The starting design is a 63-residue minibinder that lays two helices against GTP-dependent dephospho-CoA kinase from the TACK group.

Target sequence: MKALRLPERLRPVLQRPLGRLLKGGLDEIYGSIRLLVEWHRPPRFVTVGDVVTRDAVEQGLKLDLALIDLKTKRTEKEEVPRWAFKRSVRAWNPPGLITAEACGLVASCLKEGGSVLIEVEGEEDLLTIPCVLHAPKGSVILYGQPNEGVVVLVVDEGVRAFFKSLLESFEEVRVK

Starting binder sequence: MTEREKEIIFNLDMTSLKKGMFQEALDKLREGGNPEDKALMEILEAQIKILEKRYASLMRQLN

Modelled complex:
């Protein structure tokens, strides 16, 4: 299978928040996010990560796409409210990679819309990049910044140009 | 403060935040000094320039 591998030299660029970092309690964070969603009416509202997905659903936000980790089979499925999604699909995405399978699935789910849960076998973090590239302009993507808070990424042409150029610097590999 | 003024201030804040994010990424790439990253650095430099012009335009709308 074709995949794109993150070069280690680019890791410091990706380790910083790639959007607005919201800090504080859940009510403060998700209060701000709710106002953003009401004001901007994003065409797609996306979460990447288990905690941010669960918190967004529990705070009453409707998600178009969520990506979560399947590292622990039972616990992961029971922690994220699957009732919030119309369907779920699995994708394989090993650490440090963006597989052609995972990238294609993100693209098709964002194009079709609806409420989809992608359960990632491996790591979902780098799949934020295909989310930015395939989500319509004005879409909102949430992801967790470990020990700091929630990053809010609003998709626009400048952000897309950056992420596209970044992905073109990844190394083409084949994985089994 | 009027609703129009609130919108302009919000857009100023978002423009400044994006410029800061791109500048930090550019600074990290410059520290690396890798010639393979030249195209990525050029994209960031162009985006920062666009955001500077947008910031100035938004500031004029407040006056």
């Amino acid at each position: 299978m074709k995949a794109l591998r993150l070069p280690e030299r680019l890791r410091p660029v990706l380790q910083r928040p790639l959007g607005r970092l919201l800090k504080g309690g859940l009510d403060e964070i998700y209060g701000s996010i709710r106002l953003l969603v009401e004001w901007h009416r994003p065409p797609r509202f996306v979460t990447v990560g288990d905690v941010v997905t669960r918190d967004a659903v529990e705070q009453g936000l409707k998600l178009d796409l969520a990506l979560i980790d399947l590292k622990t089979k039972r616990t992961e499925k029971e922690e994220v409210p699957r009732w919030a999604f119309k369907r779920s699909v699995r994708a394989w995405n090993p650490p440090g990679l963006i597989t052609a399978e995972a990238c294609g699935l993100v693209a098709s789910c964002l194009k079709e819309g609806g409420s989809v849960l992608i359960e990632v076998e491996g790591e979902e973090d780098l799949l934020t990049i295909p989310c930015v590239l395939h989500a319509p302009k004005g879409s909102v993507i949430l992801y967790g910044q470990p020990n700091e808070g929630v990053v809010v990424l609003v998709v626009d042409e400048g952000v897309r140009a950056f992420f596209k150029s970044l992905l073109e610097s990844f190394e083409e590999v084949r994985v089994k | 403060m009027t609703e129009r003024e609130k919108e302009i201030i919000f857009n100023l804040d978002m423009t400044s935040l994006k410029k800061g994010m791109f500048q930090e990424a550019l600074d990290k790439l410059r520290e690396g000094g890798n010639p393979e990253d030249k195209a990525l650095m050029e994209i960031l430099e162009a985006q920062i320039k666009i955001l500077e012009k947008r910031y100035a335009s938004l500031m004029r709308q407040l006056n």

The binder's first helix runs from target Trp39 and His40, past target Arg20 and Leu18, to target Val13. Its second helix lies along the target helix bearing Phe162, a ring surrounded by binder Phe22, Ala25, Leu40 and Leu44. Just after the connecting loop, binder Glu36 and Asp37 form salt bridges with target Arg9.

All structures and effects on binding described here come from computational prediction, not from experiment. Each mutant alters the template, meaning the best binder so far, and is compared with it.

## Mutant 1

What happens when Leu29 goes to Phe and Glu36 to Tyr?

The pair is strongly disfavored by the calculation. In the template, Leu29 rests against target Val13 and Glu36 pairs with target Arg9. The mutant cannot be placed reliably on the target, so its contacts are unknown. Added bulk and lost charge are both plausible causes, but neither change can be singled out.

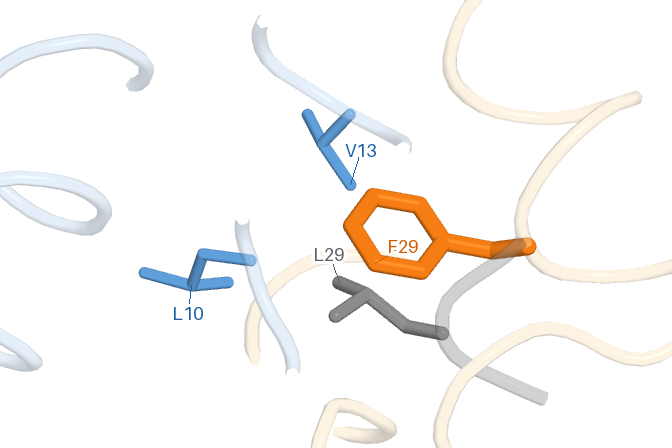
Leu29 to Phe, with the old side chain in gray, the new one in orange, and target Leu10 and Val13 in blue. Each close-up shows one of several predicted models, with close polar atoms joined by dashes; the text goes by what most predictions agree on, which may be fewer bonds.

## Mutant 2

How does Glu36 to Trp fare on its own?

It scores below the template. The glutamate, near the start of the second helix, forms a salt bridge with target Arg9, whereas tryptophan only grazes that residue. Binder Ile43 also loses contact with target Ala161. A large, neutral ring seems a poor substitute for an acid beside this positive charge.

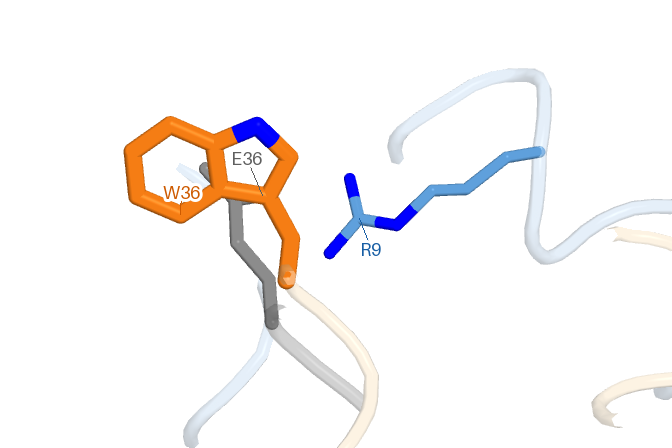
Glu36 to Trp, shown with target Arg9.

## Mutant 3

What is the effect of Lys28 to Ile in the first helix?

The result is a large predicted gain. Lysine makes only glancing contact with target Pro12 and Val13, while isoleucine packs against both. These nonpolar residues probably suit a compact, branched hydrocarbon better than a flexible chain ending in a charge. Ile28 becomes part of the template.

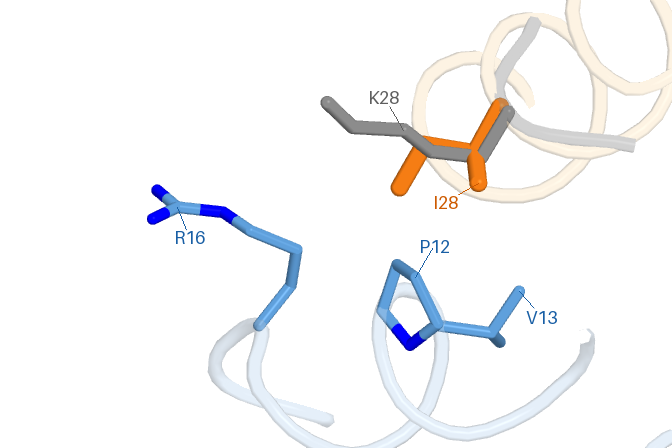
Lys28 to Ile, shown with target Pro12, Val13 and Arg16.

## Mutant 4

How does Ala25 to Leu combined with Leu40 to Ala compare with the template?

This mutant is predicted to bind more weakly. Leu25 keeps the alanine's contact with target Phe162 and also reaches target Arg16 and Leu18. Ala40 still touches Phe162 but gives up target Ser165 and Leu166. Among other shifts, binder Phe22 comes away from Phe162, and a salt bridge between binder Asp13 and target Arg20 is lost. Thinner packing along the target helix may outweigh the new contacts, although the two changes cannot be judged separately.

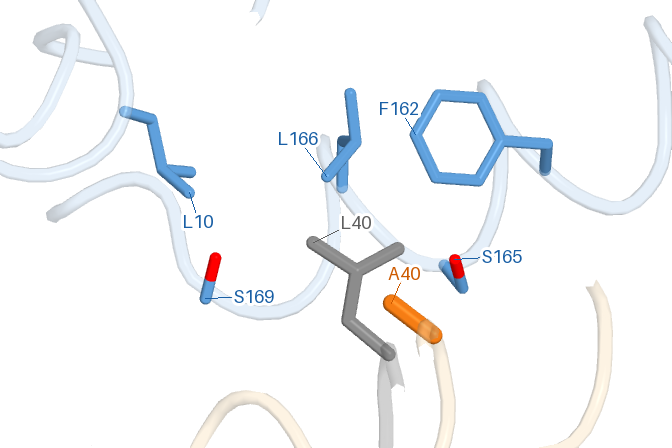
Leu40 to Ala, shown with target Leu10, Phe162, Ser165, Leu166 and Ser169.

## Mutant 5

What follows from changing Glu36 to Asp?

The change is predicted to be neutral, and the template keeps Glu36. The shorter acid hardly reaches target Arg9 and no longer forms the salt bridge. Since tryptophan also loses that bridge but is disfavored, nearby negative charge or modest size may matter more here than the direct pairing.

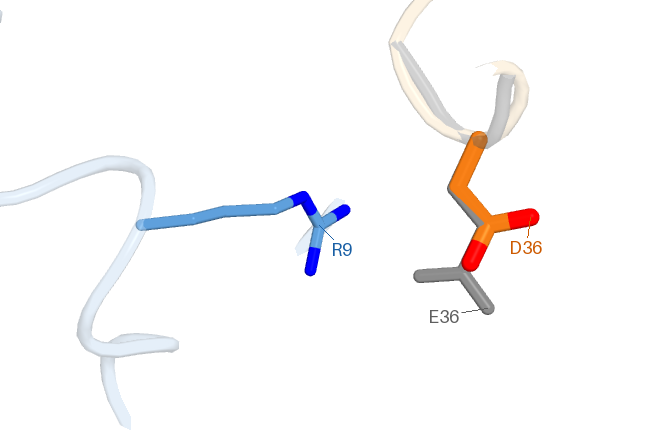
Glu36 to Asp, shown with target Arg9.

## Mutant 6

How does the calculation treat Phe22 to Glu?

It is predicted to be strongly deleterious. The phenylalanine projects from the first helix onto target Val159 and Phe162, while glutamate finds no lasting partner on the target. Binder Met14 and Met21 pick up contacts, but binder Asp13 loses its bridge to target Arg20. The likely cost is removing an aromatic ring from a hydrophobic patch and leaving a charge in its place.

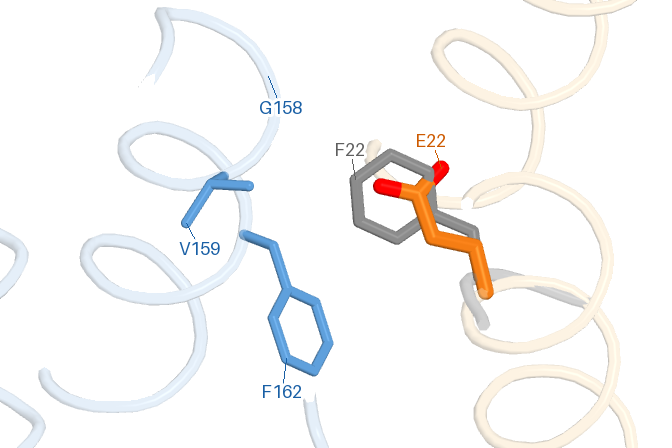
Phe22 to Glu, shown with target Gly158, Val159 and Phe162.

## Mutant 7

Where does Leu17 to Ile rank?

It scores about level with the template and is not kept. Both isomers lie against target Arg20, and binder Phe10 adds a contact with target Leu36. This first-helix site appears to accept either branching pattern in a nonpolar side chain of this size.

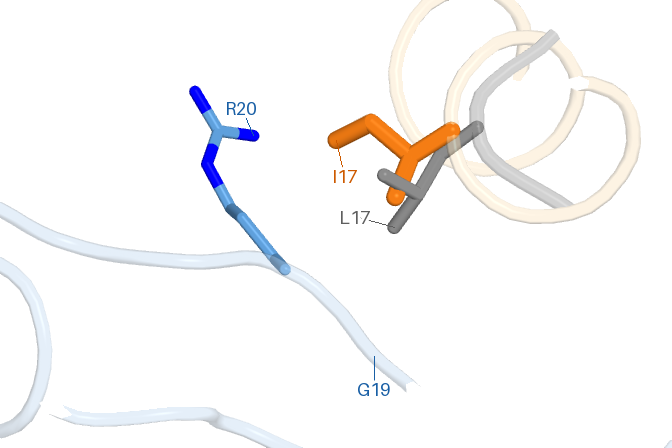
Leu17 to Ile, shown with target Gly19 and Arg20.

## Mutant 8

What does Asp37 to Glu do in the second helix?

It brings a large predicted loss. Like aspartate, glutamate packs against target Arg9 and forms a salt bridge with it, and it also touches target Leu10. The contacts therefore do not explain the result. One possibility is that the extra methylene group fits awkwardly in a space suited to the shorter acid.

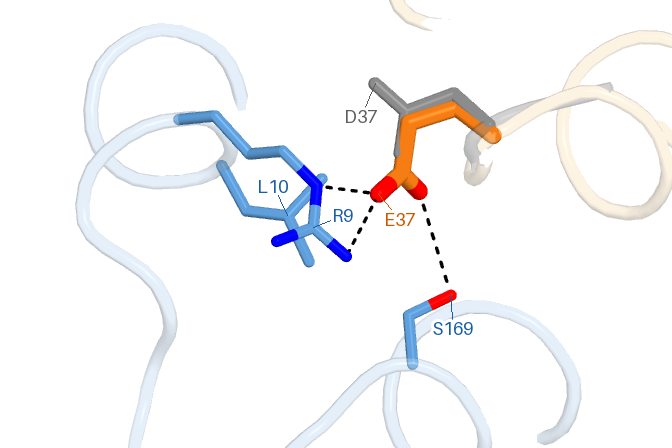
Asp37 to Glu, shown with target Arg9, Leu10 and Ser169.

## Mutant 9

What comes of pairing Ile43 to Val with Arg54 to Lys?

The combination is favored by the calculation, and both changes enter the template. Valine sits against target Ala161 and Ser165 just as isoleucine does. Farther along the second helix, neither residue at position 54 keeps a steady hold on the target. Binder Phe10 gains contact with target Leu36, but that also happens in the neutral Leu17 to Ile mutant. The contacts offer no clear cause, and neither change can take the credit alone.

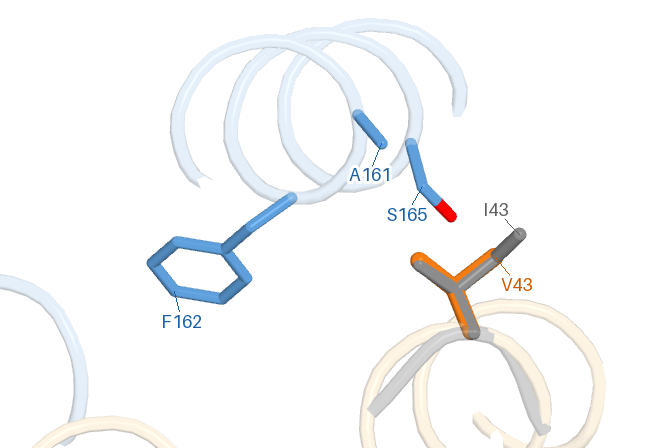
Ile43 to Val, shown with target Ala161, Phe162 and Ser165.

## Mutant 10

How does a mutant carrying Asp13 to Glu and Asp37 to Trp fare?

It scores far below the template. Glu13 loses the aspartate's salt bridge to target Arg20, and Trp37 leaves target Arg9 to lie against target Pro7, Leu10 and Ser169. In the first helix, binder Phe10 loses target Leu36 and His40, while binder Met14 shifts from target Val154 to Arg20. Breaking charge pairs at two separate sites probably hurts, though the share of each is unknown.

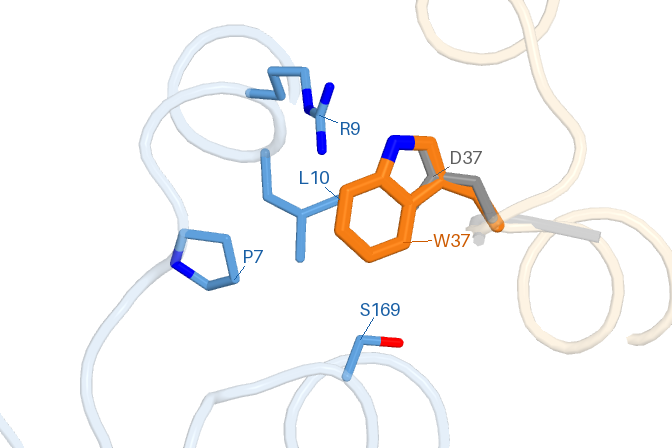
Asp37 to Trp, shown with target Pro7, Arg9, Leu10 and Ser169.

## Mutant 11

What is the effect of the charge reversal Glu3 to Lys?

Predicted binding is essentially unchanged, so Glu3 stays. The glutamate, near the binder's amino terminus, only brushes target Trp39, and lysine makes no persistent target contact. With no salt bridge to the target at stake, the sign of the charge seems to matter little.

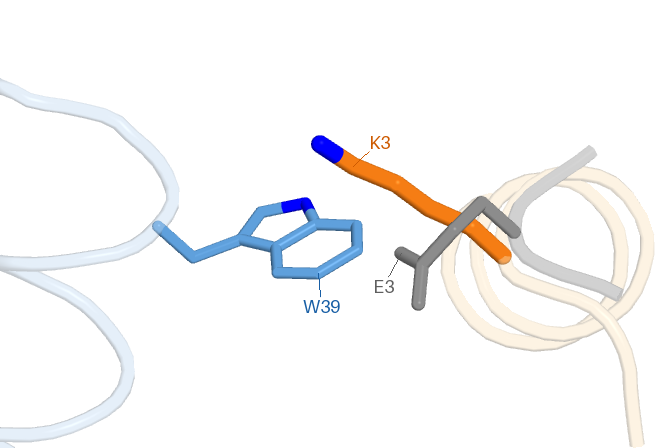
Glu3 to Lys, shown with target Trp39.

## Mutant 12

How does Lys18 to Arg compare with the template?

The calculation favors neither, and the change is set aside. Arginine preserves the lysine's salt bridge from the first helix to target Asp156, adds a hydrogen bond to the backbone of target Val154, and lies against target Val159. The extra contacts bring no evident benefit, perhaps because holding a long side chain still has its own cost.

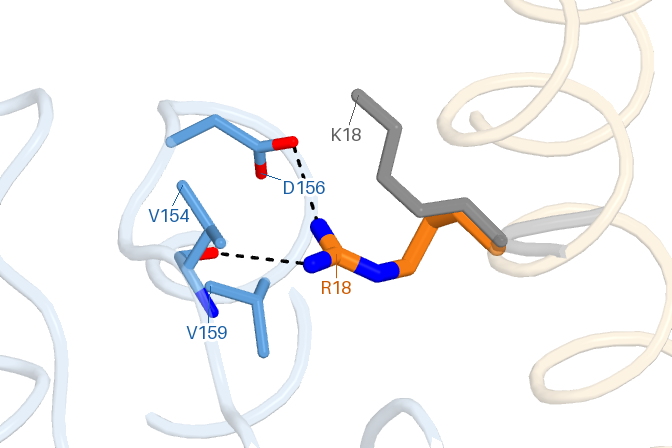
Lys18 to Arg, shown with target Val154, Asp156 and Val159.

## Mutant 13

What happens when Leu40 goes to Ile?

There is no appreciable predicted gain or loss, and Leu40 remains. Isoleucine covers the same target residues, Phe162, Ser165 and Leu166, and also touches target Leu10. Similar hydrophobic bulk appears to do the same job despite the different shape.

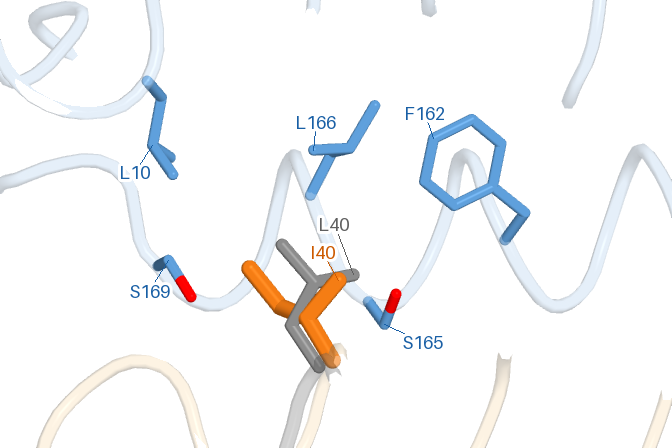
Leu40 to Ile, shown with target Leu10, Phe162, Ser165, Leu166 and Ser169.

## Mutant 14

Where does Ala39 to His rank?

It scores about the same as the template and is not carried forward. Alanine just skims target Ser165, and histidine makes similarly faint contact with target Ser165 and Glu168. This second-helix position seems to lie at the rim of the interface, where a ring has room but little to grip.

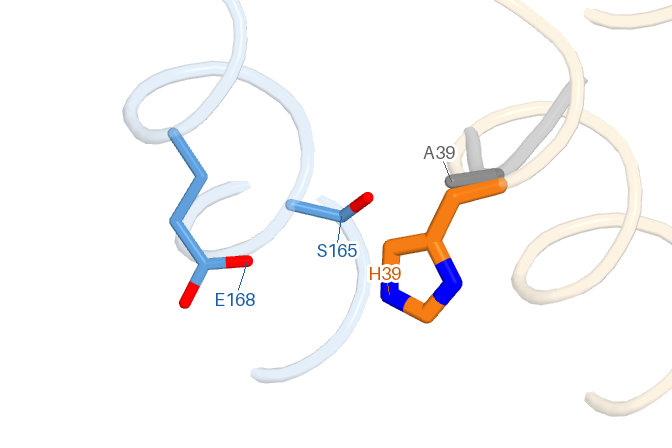
Ala39 to His, shown with target Ser165 and Glu168.

## Mutant 15

What follows from changing Asp37 to Gln?

The mutant is predicted to bind much more weakly. Glutamine touches target Leu10 but loses both the packing and the salt bridge that aspartate makes with target Arg9. The missing charge may contribute, but glutamate keeps the charge and is also disfavored, so the longer side chain is a likely part of the problem.

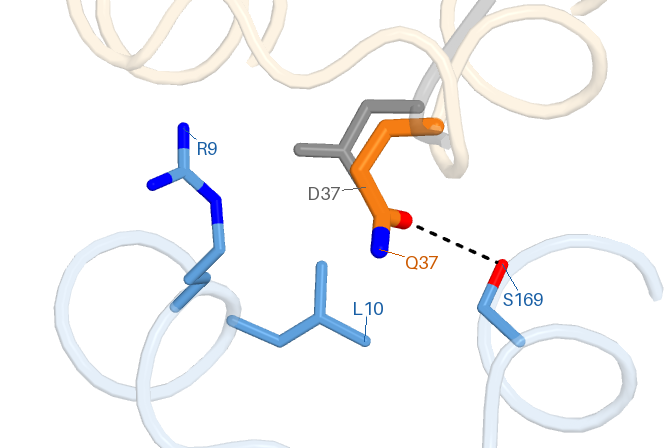
Asp37 to Gln, shown with target Arg9, Leu10 and Ser169.

## Mutant 16

How does the calculation treat Lys18 to Gln?

The change is predicted to be neutral and is not adopted. A hydrogen bond from the glutamine amide to target Asp156 replaces the lysine's salt bridge. This suggests that an uncharged donor can serve Asp156 about as well as a positive partner does.

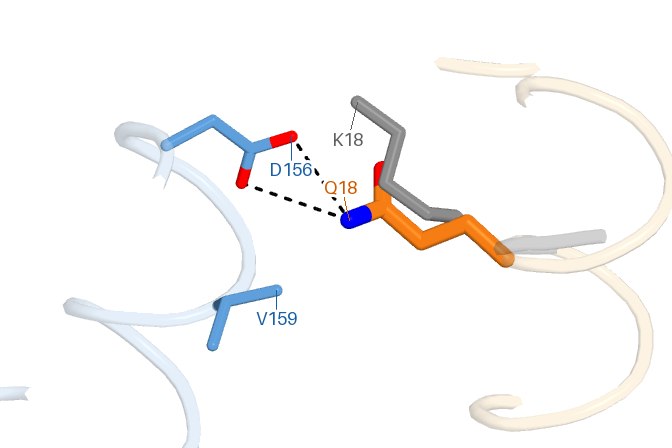
Lys18 to Gln, shown with target Asp156 and Val159.

## Mutant 17

What does Asp37 to Glu do in the template that now carries Val43 and Lys54?

It is predicted to be deleterious, though by a smaller margin than before. Glutamate retains the aspartate's packing and salt bridge with target Arg9, touches target Leu10, and this time forms a hydrogen bond to target Ser169. That bond may soften the loss, but the shorter acid apparently fits better in both settings.

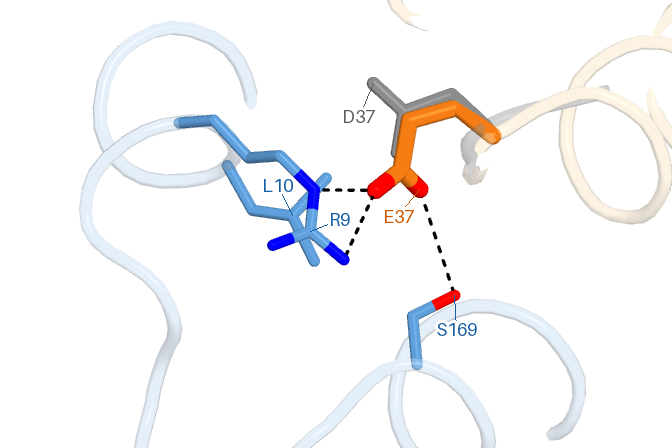
Asp37 to Glu, shown with target Arg9, Leu10 and Ser169.

## Mutant 18

How does Lys18 to Asn fare?

This mutant is predicted to bind more tightly and becomes the template. Asparagine trades the salt bridge with target Asp156 for a hydrogen bond. Near the start of the same helix, binder Glu3 gains a hydrogen bond to target Trp39, and binder Lys6 and Glu7 settle against that ring. Glutamine also bonds to Asp156 without any benefit, so the shorter reach of asparagine may be what lets the helix seat better.

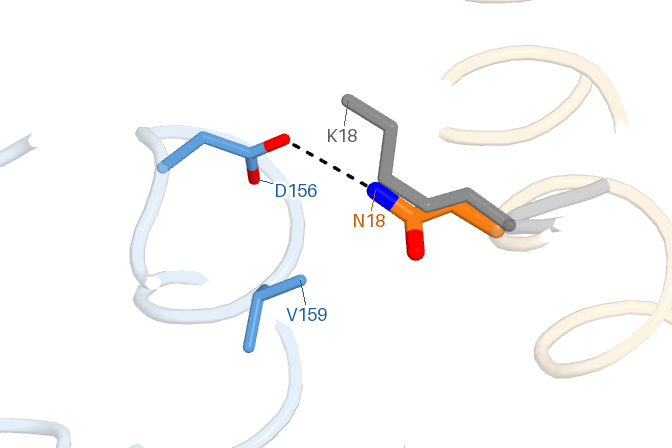
Lys18 to Asn, shown with target Asp156 and Val159.

## Mutant 19

What is the effect of Met41 to Ile in the second helix?

The mutant scores on a par with the template, which keeps Met41. Neither side chain makes sustained contact with the target, which probably accounts for the tolerance. Binder Lys6 slips off target Trp39 at no evident cost.

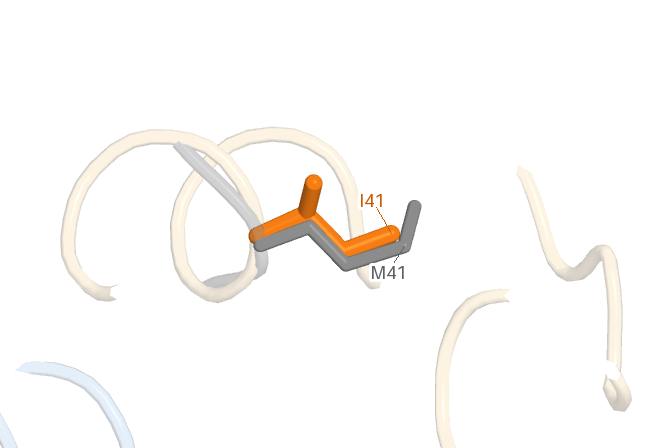
Met41 to Ile, with no target residue near enough to be drawn.

## The best design and what the target wants

The best design in the series is mutant 18, which scores far above the start. It carries Lys18 to Asn, Lys28 to Ile, Ile43 to Val and Arg54 to Lys.

Final binder sequence: MTEREKEIIFNLDMTSLNKGMFQEALDILREGGNPEDKALMEVLEAQIKILEKKYASLMRQLN

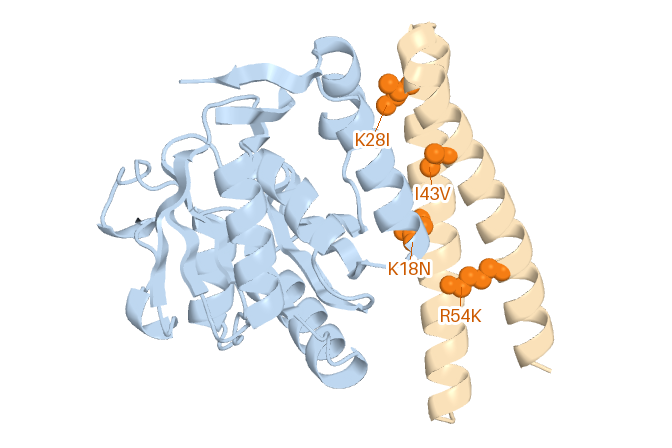
The whole final complex, with the target in pale blue, the binder in pale orange and the side chains that differ from the start as orange spheres.

The predictions favor a hydrophobic center around target Phe162, built from binder Phe22, Ala25, Leu40 and Leu44, with isoleucine an equal alternative at position 40. They also favor nonpolar cover for target Pro12 and Val13, where binder Ile28, next to Leu29, gives the clearest predicted gain. Binder Val43 lies against target Ala161 and Ser165, although its benefit is seen only together with Lys54.

Around this center, the calculation prefers short polar side chains at two binder sites: aspartate at position 37, facing target Arg9, and asparagine at position 18, facing target Asp156. Either acid serves at position 36. In the modelled complex, the first helix is further held by salt bridges from binder Asp13 to target Arg20 and from binder Glu24 to target Arg16, and by binder Phe10 against target Leu36, Trp39 and His40. Binder positions 3, 17, 39 and 41 tolerate the substitutions tried.

The predictions argue against an acid in place of Phe22, a bulky aromatic ring at position 36, and a longer side chain at position 37, even one that keeps the charge. They do not reliably reward extra contacts, and instead appear to favor side chains whose length and polarity match the target surface in front of them.